# Mutating a minibinder against a Streptomycetaceae ATP-binding protein

Our target is an ATP-binding protein from Streptomycetaceae.

Target sequence: MSDHCTAPEPPSPEVVTETAAPPAKAAEARAEAAAFVAALDPPPSPTAVQDLLLLVSELVTNAVRHAGSVTALAFGADEKALYVQVTDPSPDRPRQRVPDMTGAAGGFGWPLILRLARKVTVRNHTGPGKVILATMAR

Starting minibinder: SNSLLDELGKYMKAYKEMYIAAKKNPDKSNYPKYIDKAMEAMAGESEDDKKLYRKYLEVILQLV

Structure prediction before any mutation:
């Protein structure tokens, strides 16, 4: 058995694992989300899987439409929660908007993300842009 | 098109009519019939896709 570090262990943020490449579009992000949850034991509830697919779609659509791209996509899980992290190059924080039912503005945006997630945090990226971490029930 | 809403773009008339109907008559007991009507336009989709689309319509109506 290896010896444990004697330094106090800081509180860890939830650990997420980046996909091998950032998605160019929401459908690619959904495929990554589906692969992620397929490896979980126990599997998340069917409702949680559907909510994750919707959430990742809106997060990636938001990044592509408003920031131009996704620079990183990452997923994580613990016994109670699923985590999705999207990084984009825009420092602009998301805003609540009136839903746009045309295709030109995209989906329902930030209000839909806030409905699907239990918690959302937005922080500045140490490089350009921002990081959005969304938490949802497993 | 890359968003789930963009994937539903060919059904935009149906889900727009659903949202407008719910805004006009916000009694939530009517929402399942509004969703069912919108889903008629999607009858040709696979069962897995219809389940995801239905969930999306349900979440949209939570924003009403």
């Amino acid at each position: 058995m290896s010896d444990h570090c004697t330094a106090p262990e800081p509180p860890s943020p939830e650990v997420v694992t980046e996909t091998a490449a950032p998605p160019a579009k929401a459908a690619e992000a959904r495929a990554e989300a589906a692969a992620f949850v397929a490896a979980l034991d126990p599997p998340p509830s069917p409702t949680a899987v559907q909510d994750l697919l919707l959430l990742v779609s809106e997060l990636v659509t938001n990044a592509v439409r408003h920031a131009g791209s996704v620079t990183a996509l990452a997923f994580g899980a613990d016994e109670k929660a699923l985590y999705v992290q999207v990084t984009d190059p825009s420092p602009d924080r998301p805003r609540q908007r009136v839903p746009d039912m045309t295709g030109a503005a995209g989906g329902f945006g930030w209000p839909l993300i806030l409905r699907l997630a239990r918690k959302v945090t937005v922080r500045n990226h140490t490089g350009p842009g921002k990081v959005i971490l969304a938490t949802m029930a497993r | 098109s890359n968003s789930l809403l963009d994937e539903l773009g060919k059904y935009m008339k149906a889900y727009k009519e659903m949202y407008i109907a719910a805004k006009k008559n916000p009694d939530k007991s009517n929402y399942p019939k509004y969703i069912d009507k919108a889903m008629e336009a999607m009858a040709g989709e696979s069962e897995d896709d219809k389940k995801l689309y239905r969930k999306y319509l349900e979440v949209i109506l939570q924003l009403v």

Every structure and binding outcome here comes from computation, not from experiment.

## 1. L8S

We begin in the binder's opening loop with L8S, which gives a far better predicted binder. Neither leucine nor serine keeps steady contact with the target, but the pose shifts. Binder M12 now meets target A104 and G106, and binder Y15 hydrogen-bonds to the backbone of target G107, while binder N2, S3 and D6 lose contacts.

Perhaps the small, polar serine lets the loop rearrange and helix 1 settle closer. This design becomes the template, the best so far, on which we build.

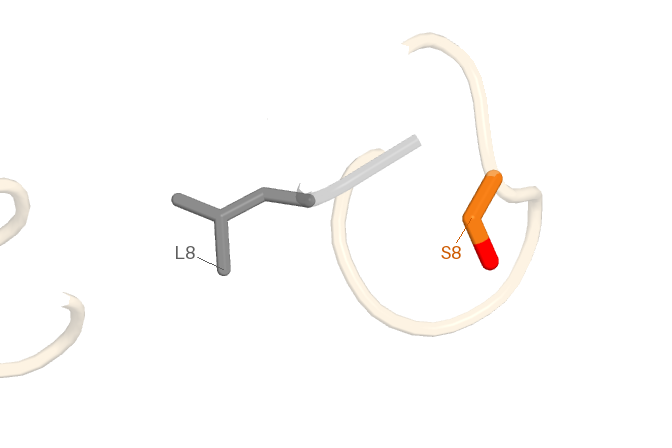
L8S, with the old binder overlaid on the new pose: old side chain gray, new one orange, and no target residue (otherwise blue) near enough to draw. Each close-up shows one of several predicted models, with close polar atoms joined by dashes; the text goes by what most predictions agree on, which may be fewer bonds.

## 2. L52N

Now to helix 3, where L52N makes a far poorer predicted binder. The template's leucine rests against target Q50, L53 and L54, a largely hydrophobic patch. With asparagine, the binder cannot be placed reliably, so we can only infer that a polar amide suits this patch badly.

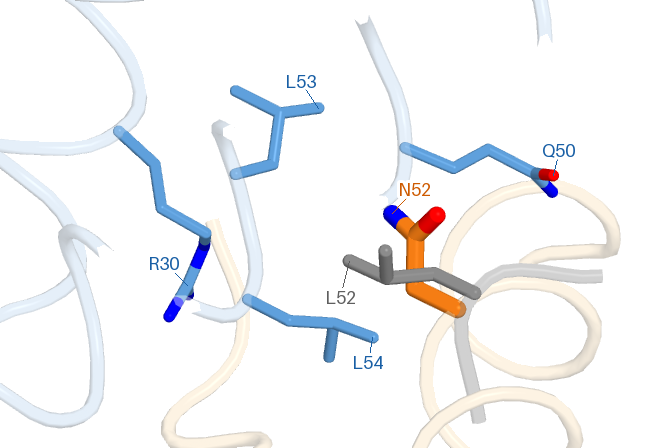
L52N, with target R30, Q50, L53 and L54.

## 3. L5K

Back in the opening loop, L5K is a poorer predicted binder. Leucine only grazes target R30, L54 and S57, and lysine holds no steady contact. So little is lost that charge may matter more: lysine could be unwelcome near the positive R30.

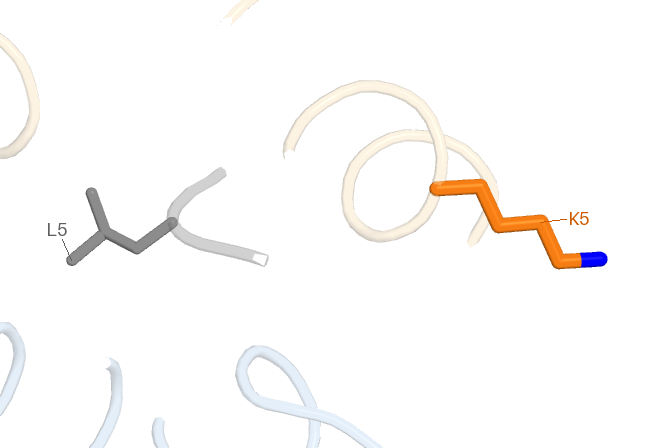
L5K, with the old binder overlaid on the new pose and no target residue near enough to draw.

## 4. K55V

With K55V, in helix 3, we get a poorer predicted binder. Lysine does two jobs here, lying against target L54 and forming a salt bridge with target D51. Valine manages only the first, which points to the missing charge pair as the cost.

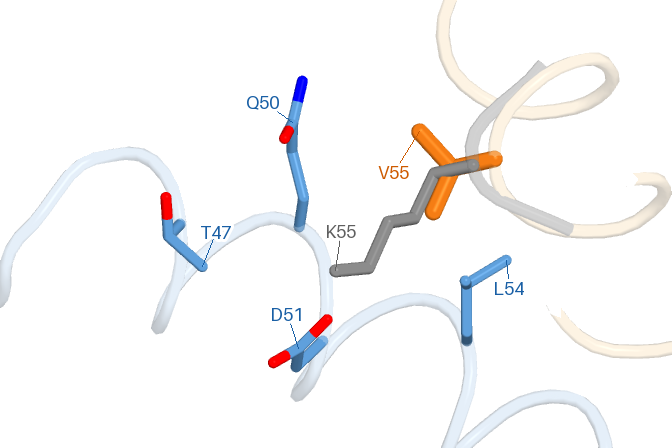
K55V, beside target T47, Q50, D51 and L54.

## 5. L52R

L52R puts a charge into helix 3, and the result is a far poorer predicted binder. Leucine's contacts with target Q50, L53 and L54 give way to an arginine pressed against target R30, positive beside positive. The pose shifts, and binder M12, Y15 and L63 lose contacts. Repulsion and lost packing probably both contribute.

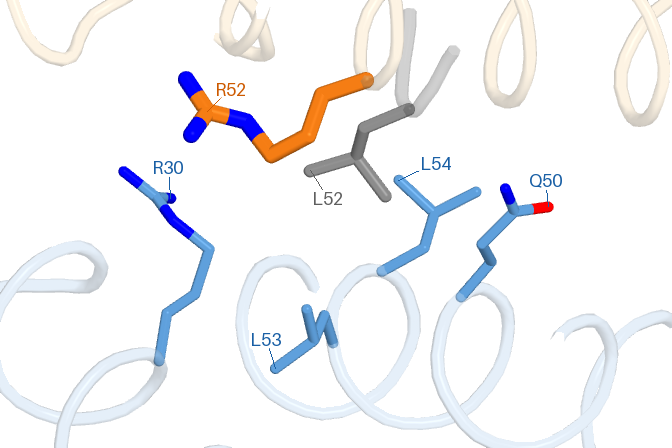
L52R, with target R30, Q50, L53 and L54.

## 6. L52F

What about an aromatic ring there? L52F is a far poorer predicted binder. Phenylalanine keeps target L53 and L54 but trades Q50 for R30. Being hydrophobic is apparently not enough, and the broad, flat ring may fit less well than leucine.

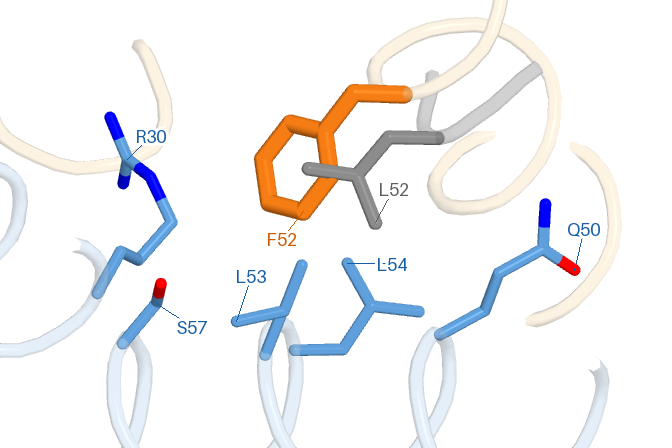
L52F, among target R30, Q50, L53, L54 and S57.

## 7. L5F

The loop mutation L5F leaves predicted binding about the same. Phenylalanine leans on target R30 and L54, which leucine only brushes, yet the firmer contact brings no clear benefit. The template keeps its leucine.

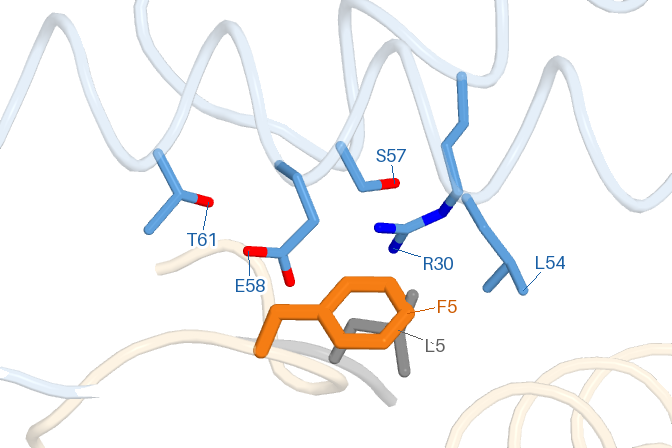
L5F, with target R30, L54, S57, E58 and T61.

## 8. K55R

In helix 3, K55R yields a better predicted binder. Arginine preserves lysine's salt bridge to target D51 and its contact with L54, and also reaches target Q50. Its longer, broader side chain plausibly covers more of this helix while supplying the same charge. R55 joins S8 in the template.

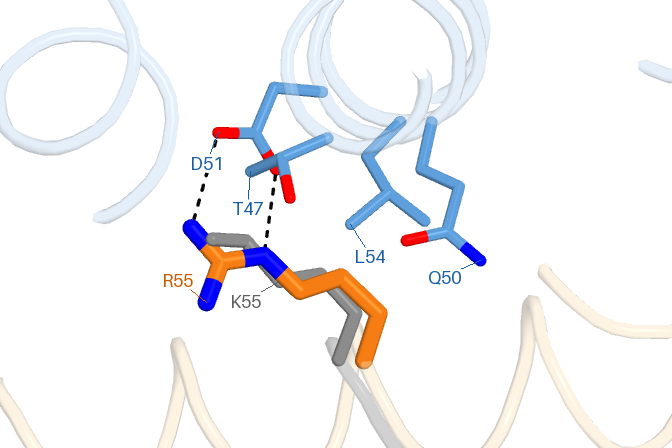
K55R, beside target T47, Q50, D51 and L54.

## 9. R55T

Shorten that same residue with R55T, and we have a far poorer predicted binder. Threonine still touches target L54 but gives up Q50 and the D51 salt bridge. Binder L52 also loses Q50, and a new hydrogen bond from the backbone of binder Q62 to target R115 does not compensate. As with valine, length and positive charge seem to be missed.

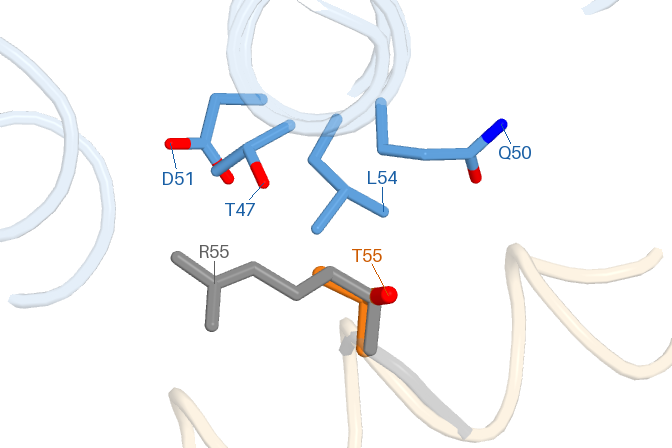
R55T, beside target T47, Q50, D51 and L54.

## 10. Q62W

Near the end of helix 3, Q62W produces a far poorer predicted binder. Both side chains lie against target R115, so the local contact explains little. The pose shifts, however: binder M12 loses target A104, and binder K16 loses target M101 and its hydrogen bond to the D100 backbone. The bulky ring may be unseating helix 1 from a distance.

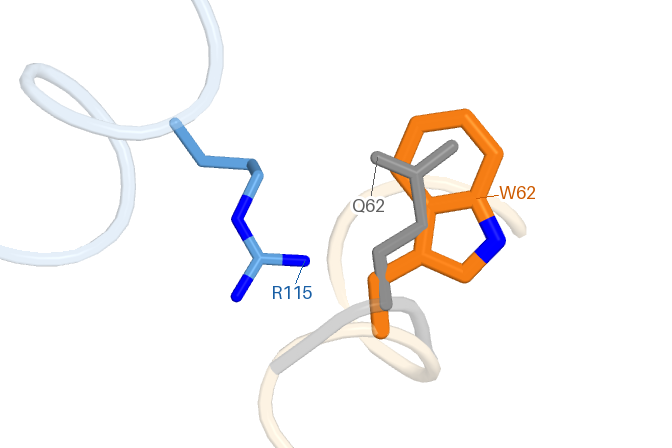
Q62W, next to target R115.

## 11. I20K

Moving to helix 1, I20K is neither a better nor a poorer predicted binder. Isoleucine touches target M101, whereas lysine finds no lasting partner, and binder M12 and K16 shed some contacts too. This part of the interface appears tolerant. We keep I20.

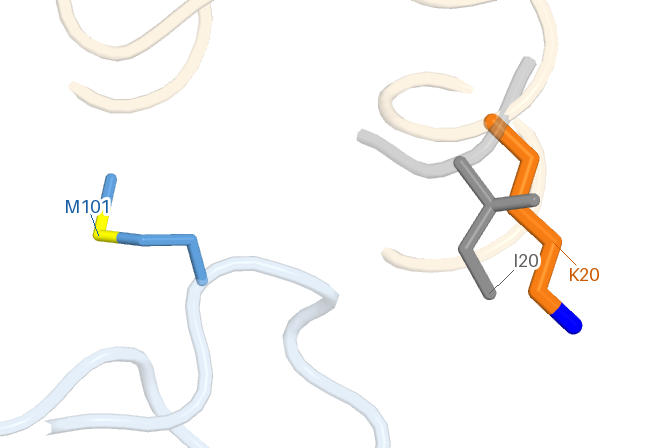
I20K, with target M101.

## 12. K16F

One turn away, K16F makes a comparable predicted binder. Lysine touches target M101 and hydrogen-bonds to the backbones of D100, G103 and A105. Phenylalanine instead nestles against target P99, D100, M101 and F108, while binder M12 swaps target A104 for G103. New packing may offset the lost hydrogen bonds, and the template stays as it is.

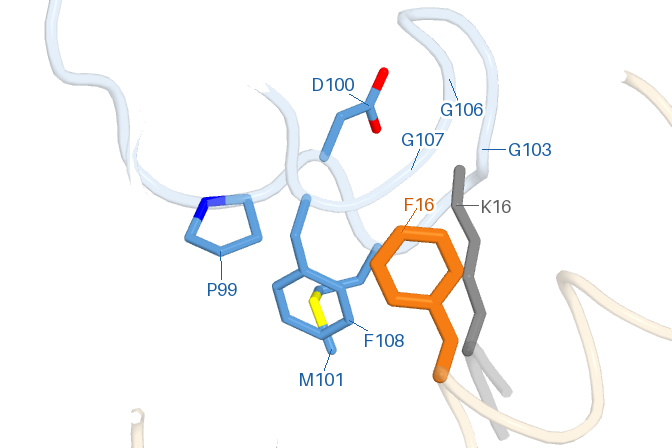
K16F, with target loop residues including P99, D100, M101 and F108.

## 13. L5N

Predicted binding hardly moves with L5N in the opening loop. In the current template, leucine sits against target L54 and S57, while asparagine makes no steady contact. Those leucine contacts seem to be worth little, and the mutation is not carried forward.

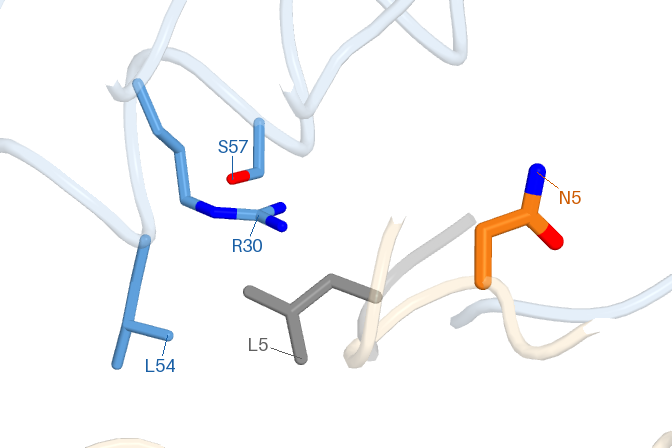
L5N, with target R30, L54 and S57.

## 14. I60V

I60V trims a helix 3 side chain and gives a roughly equal predicted binder. Isoleucine meets target F108, but valine only skims L112, and binder Y56 loses its hydrogen bond to target E58. Neither lost interaction looks essential in this setting. I60 stays.

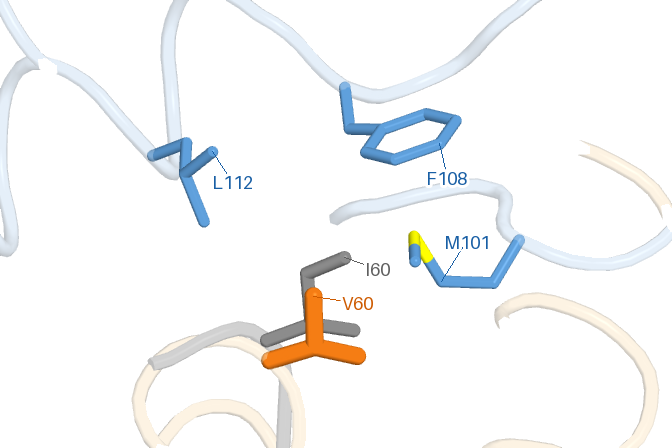
I60V, near target M101, F108 and L112.

## 15. L52F

This step repeats L52F, now with R55 in the template, and it is a poorer predicted binder. Again the ring retains target L53 and L54 and exchanges Q50 for R30. A penalty in both backgrounds strengthens the inference that shape matters here.

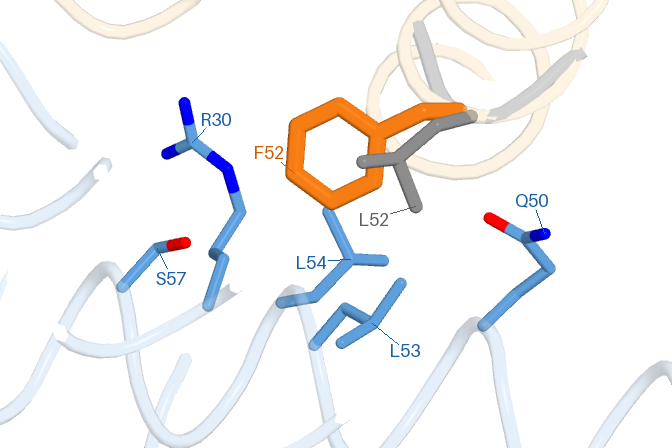
L52F, with target R30, Q50, L53, L54 and S57.

## 16. L5E

An acid in the opening loop, L5E, gives about as good a predicted binder as the template, which we retain. Glutamate leaves leucine's partners, target L54 and S57, and just brushes A27. Since aromatic, neutral polar and acidic residues are all tolerated here, lysine's earlier penalty may well reflect its positive charge.

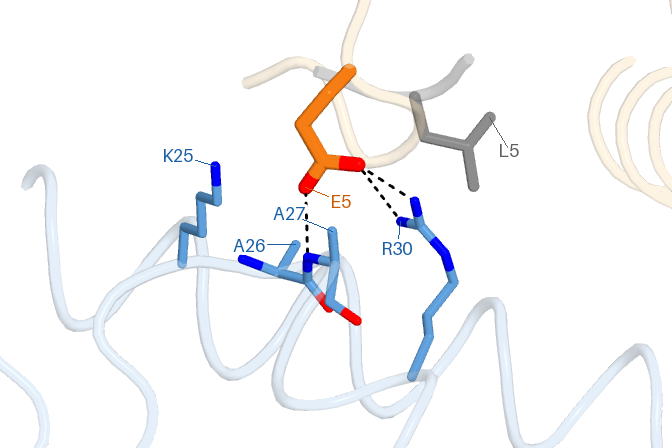
L5E, with the old binder overlaid on the new pose, near target K25, A26, A27 and R30.

## 17. Y15A

Y15A removes a ring from helix 1, and a better predicted binder results. Alanine touches target F108, just as tyrosine does, so we look elsewhere. The backbone of binder L4 gains a hydrogen bond to target R30, and binder E7 gains contact with target T61 and G106. Meanwhile, binder M12 loses target A104, and binder K16 loses its bonds to the target backbone at G103 and A105.

The smaller residue may let the opening loop sit more closely. A15 enters the template.

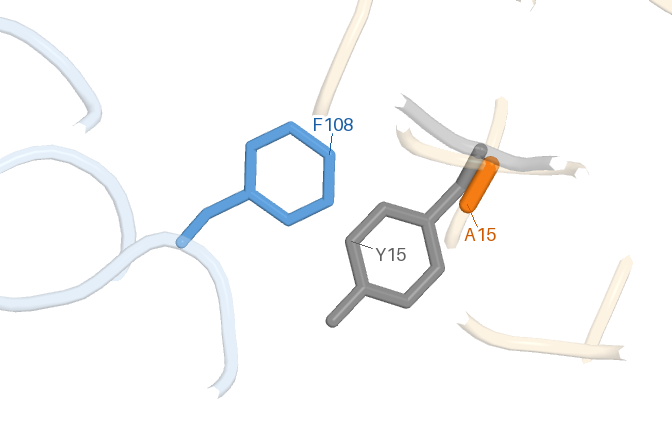
Y15A, next to target F108.

## 18. E7D

Shortening a loop acid with E7D gives a similar predicted binder. Aspartate keeps target A105 and G106, loses T61 and adds a hydrogen bond to the G106 backbone. It looks like an even trade, and we keep E7.

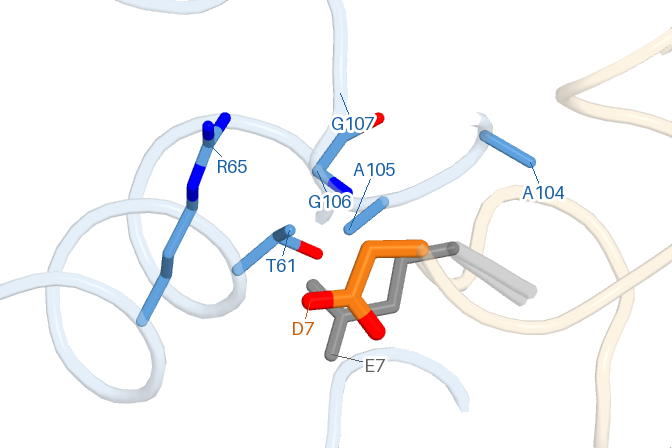
E7D, with target T61, R65 and A104 through G107.

## 19. L52V

Returning to helix 3, L52V is a poorer predicted binder. Where leucine sits against target Q50, L53 and L54, valine scarcely reaches Q50 and L54, and binder R55 loses Q50 as well. New contacts from binder N2 and L5 do not make up the difference. Valine is probably too short for this patch.

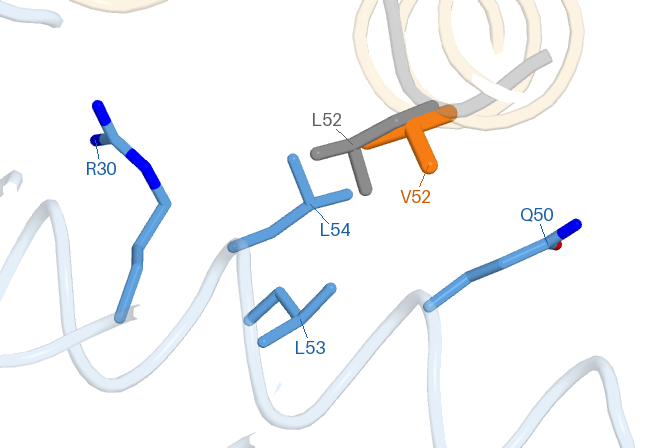
L52V, with target R30, Q50, L53 and L54.

## What this target wants from a binder

The best design is the template from step 17. Carrying L8S, Y15A and K55R, it is a far better predicted binder than the start, with a confidently modelled interface.

Final sequence: SNSLLDESGKYMKAAKEMYIAAKKNPDKSNYPKYIDKAMEAMAGESEDDKKLYRRYLEVILQLV

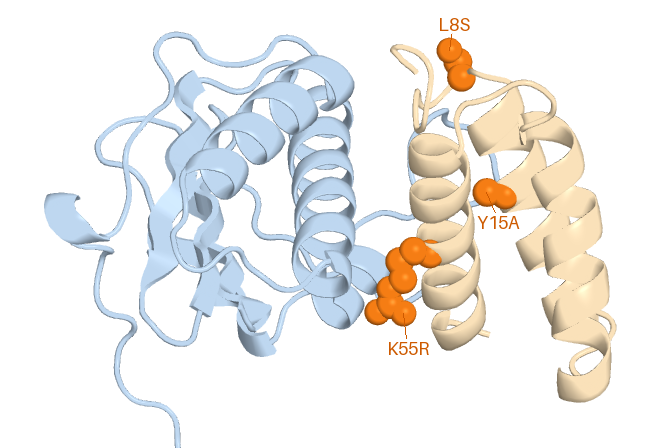
The final complex, with the target pale blue, the binder pale orange and side chains that differ from the start as orange spheres.

The predictions favor anchoring helix 3 through binder positions 52 and 55. At 52 they prefer leucine against target Q50, L53 and L54, over polar, charged, aromatic or shorter replacements. At 55 they want a long, positive side chain paired with target D51, with arginine ahead of lysine, and they penalize valine and threonine.

Further along, binder Y56, V59, I60 and L63 cover the hydrophobic surface around target L112, while M12, K16 and Y19 meet the target loop bearing M101 and F108. Of these, only 16 and 60 are varied, and each tolerates its one substitution.

Elsewhere, the predictions favor small residues, serine at binder position 8 and alanine at 15, apparently because of how the rest of the binder then settles. They argue against tryptophan at 62, and against positive charge at 5 or 52, in the neighborhood of target R30.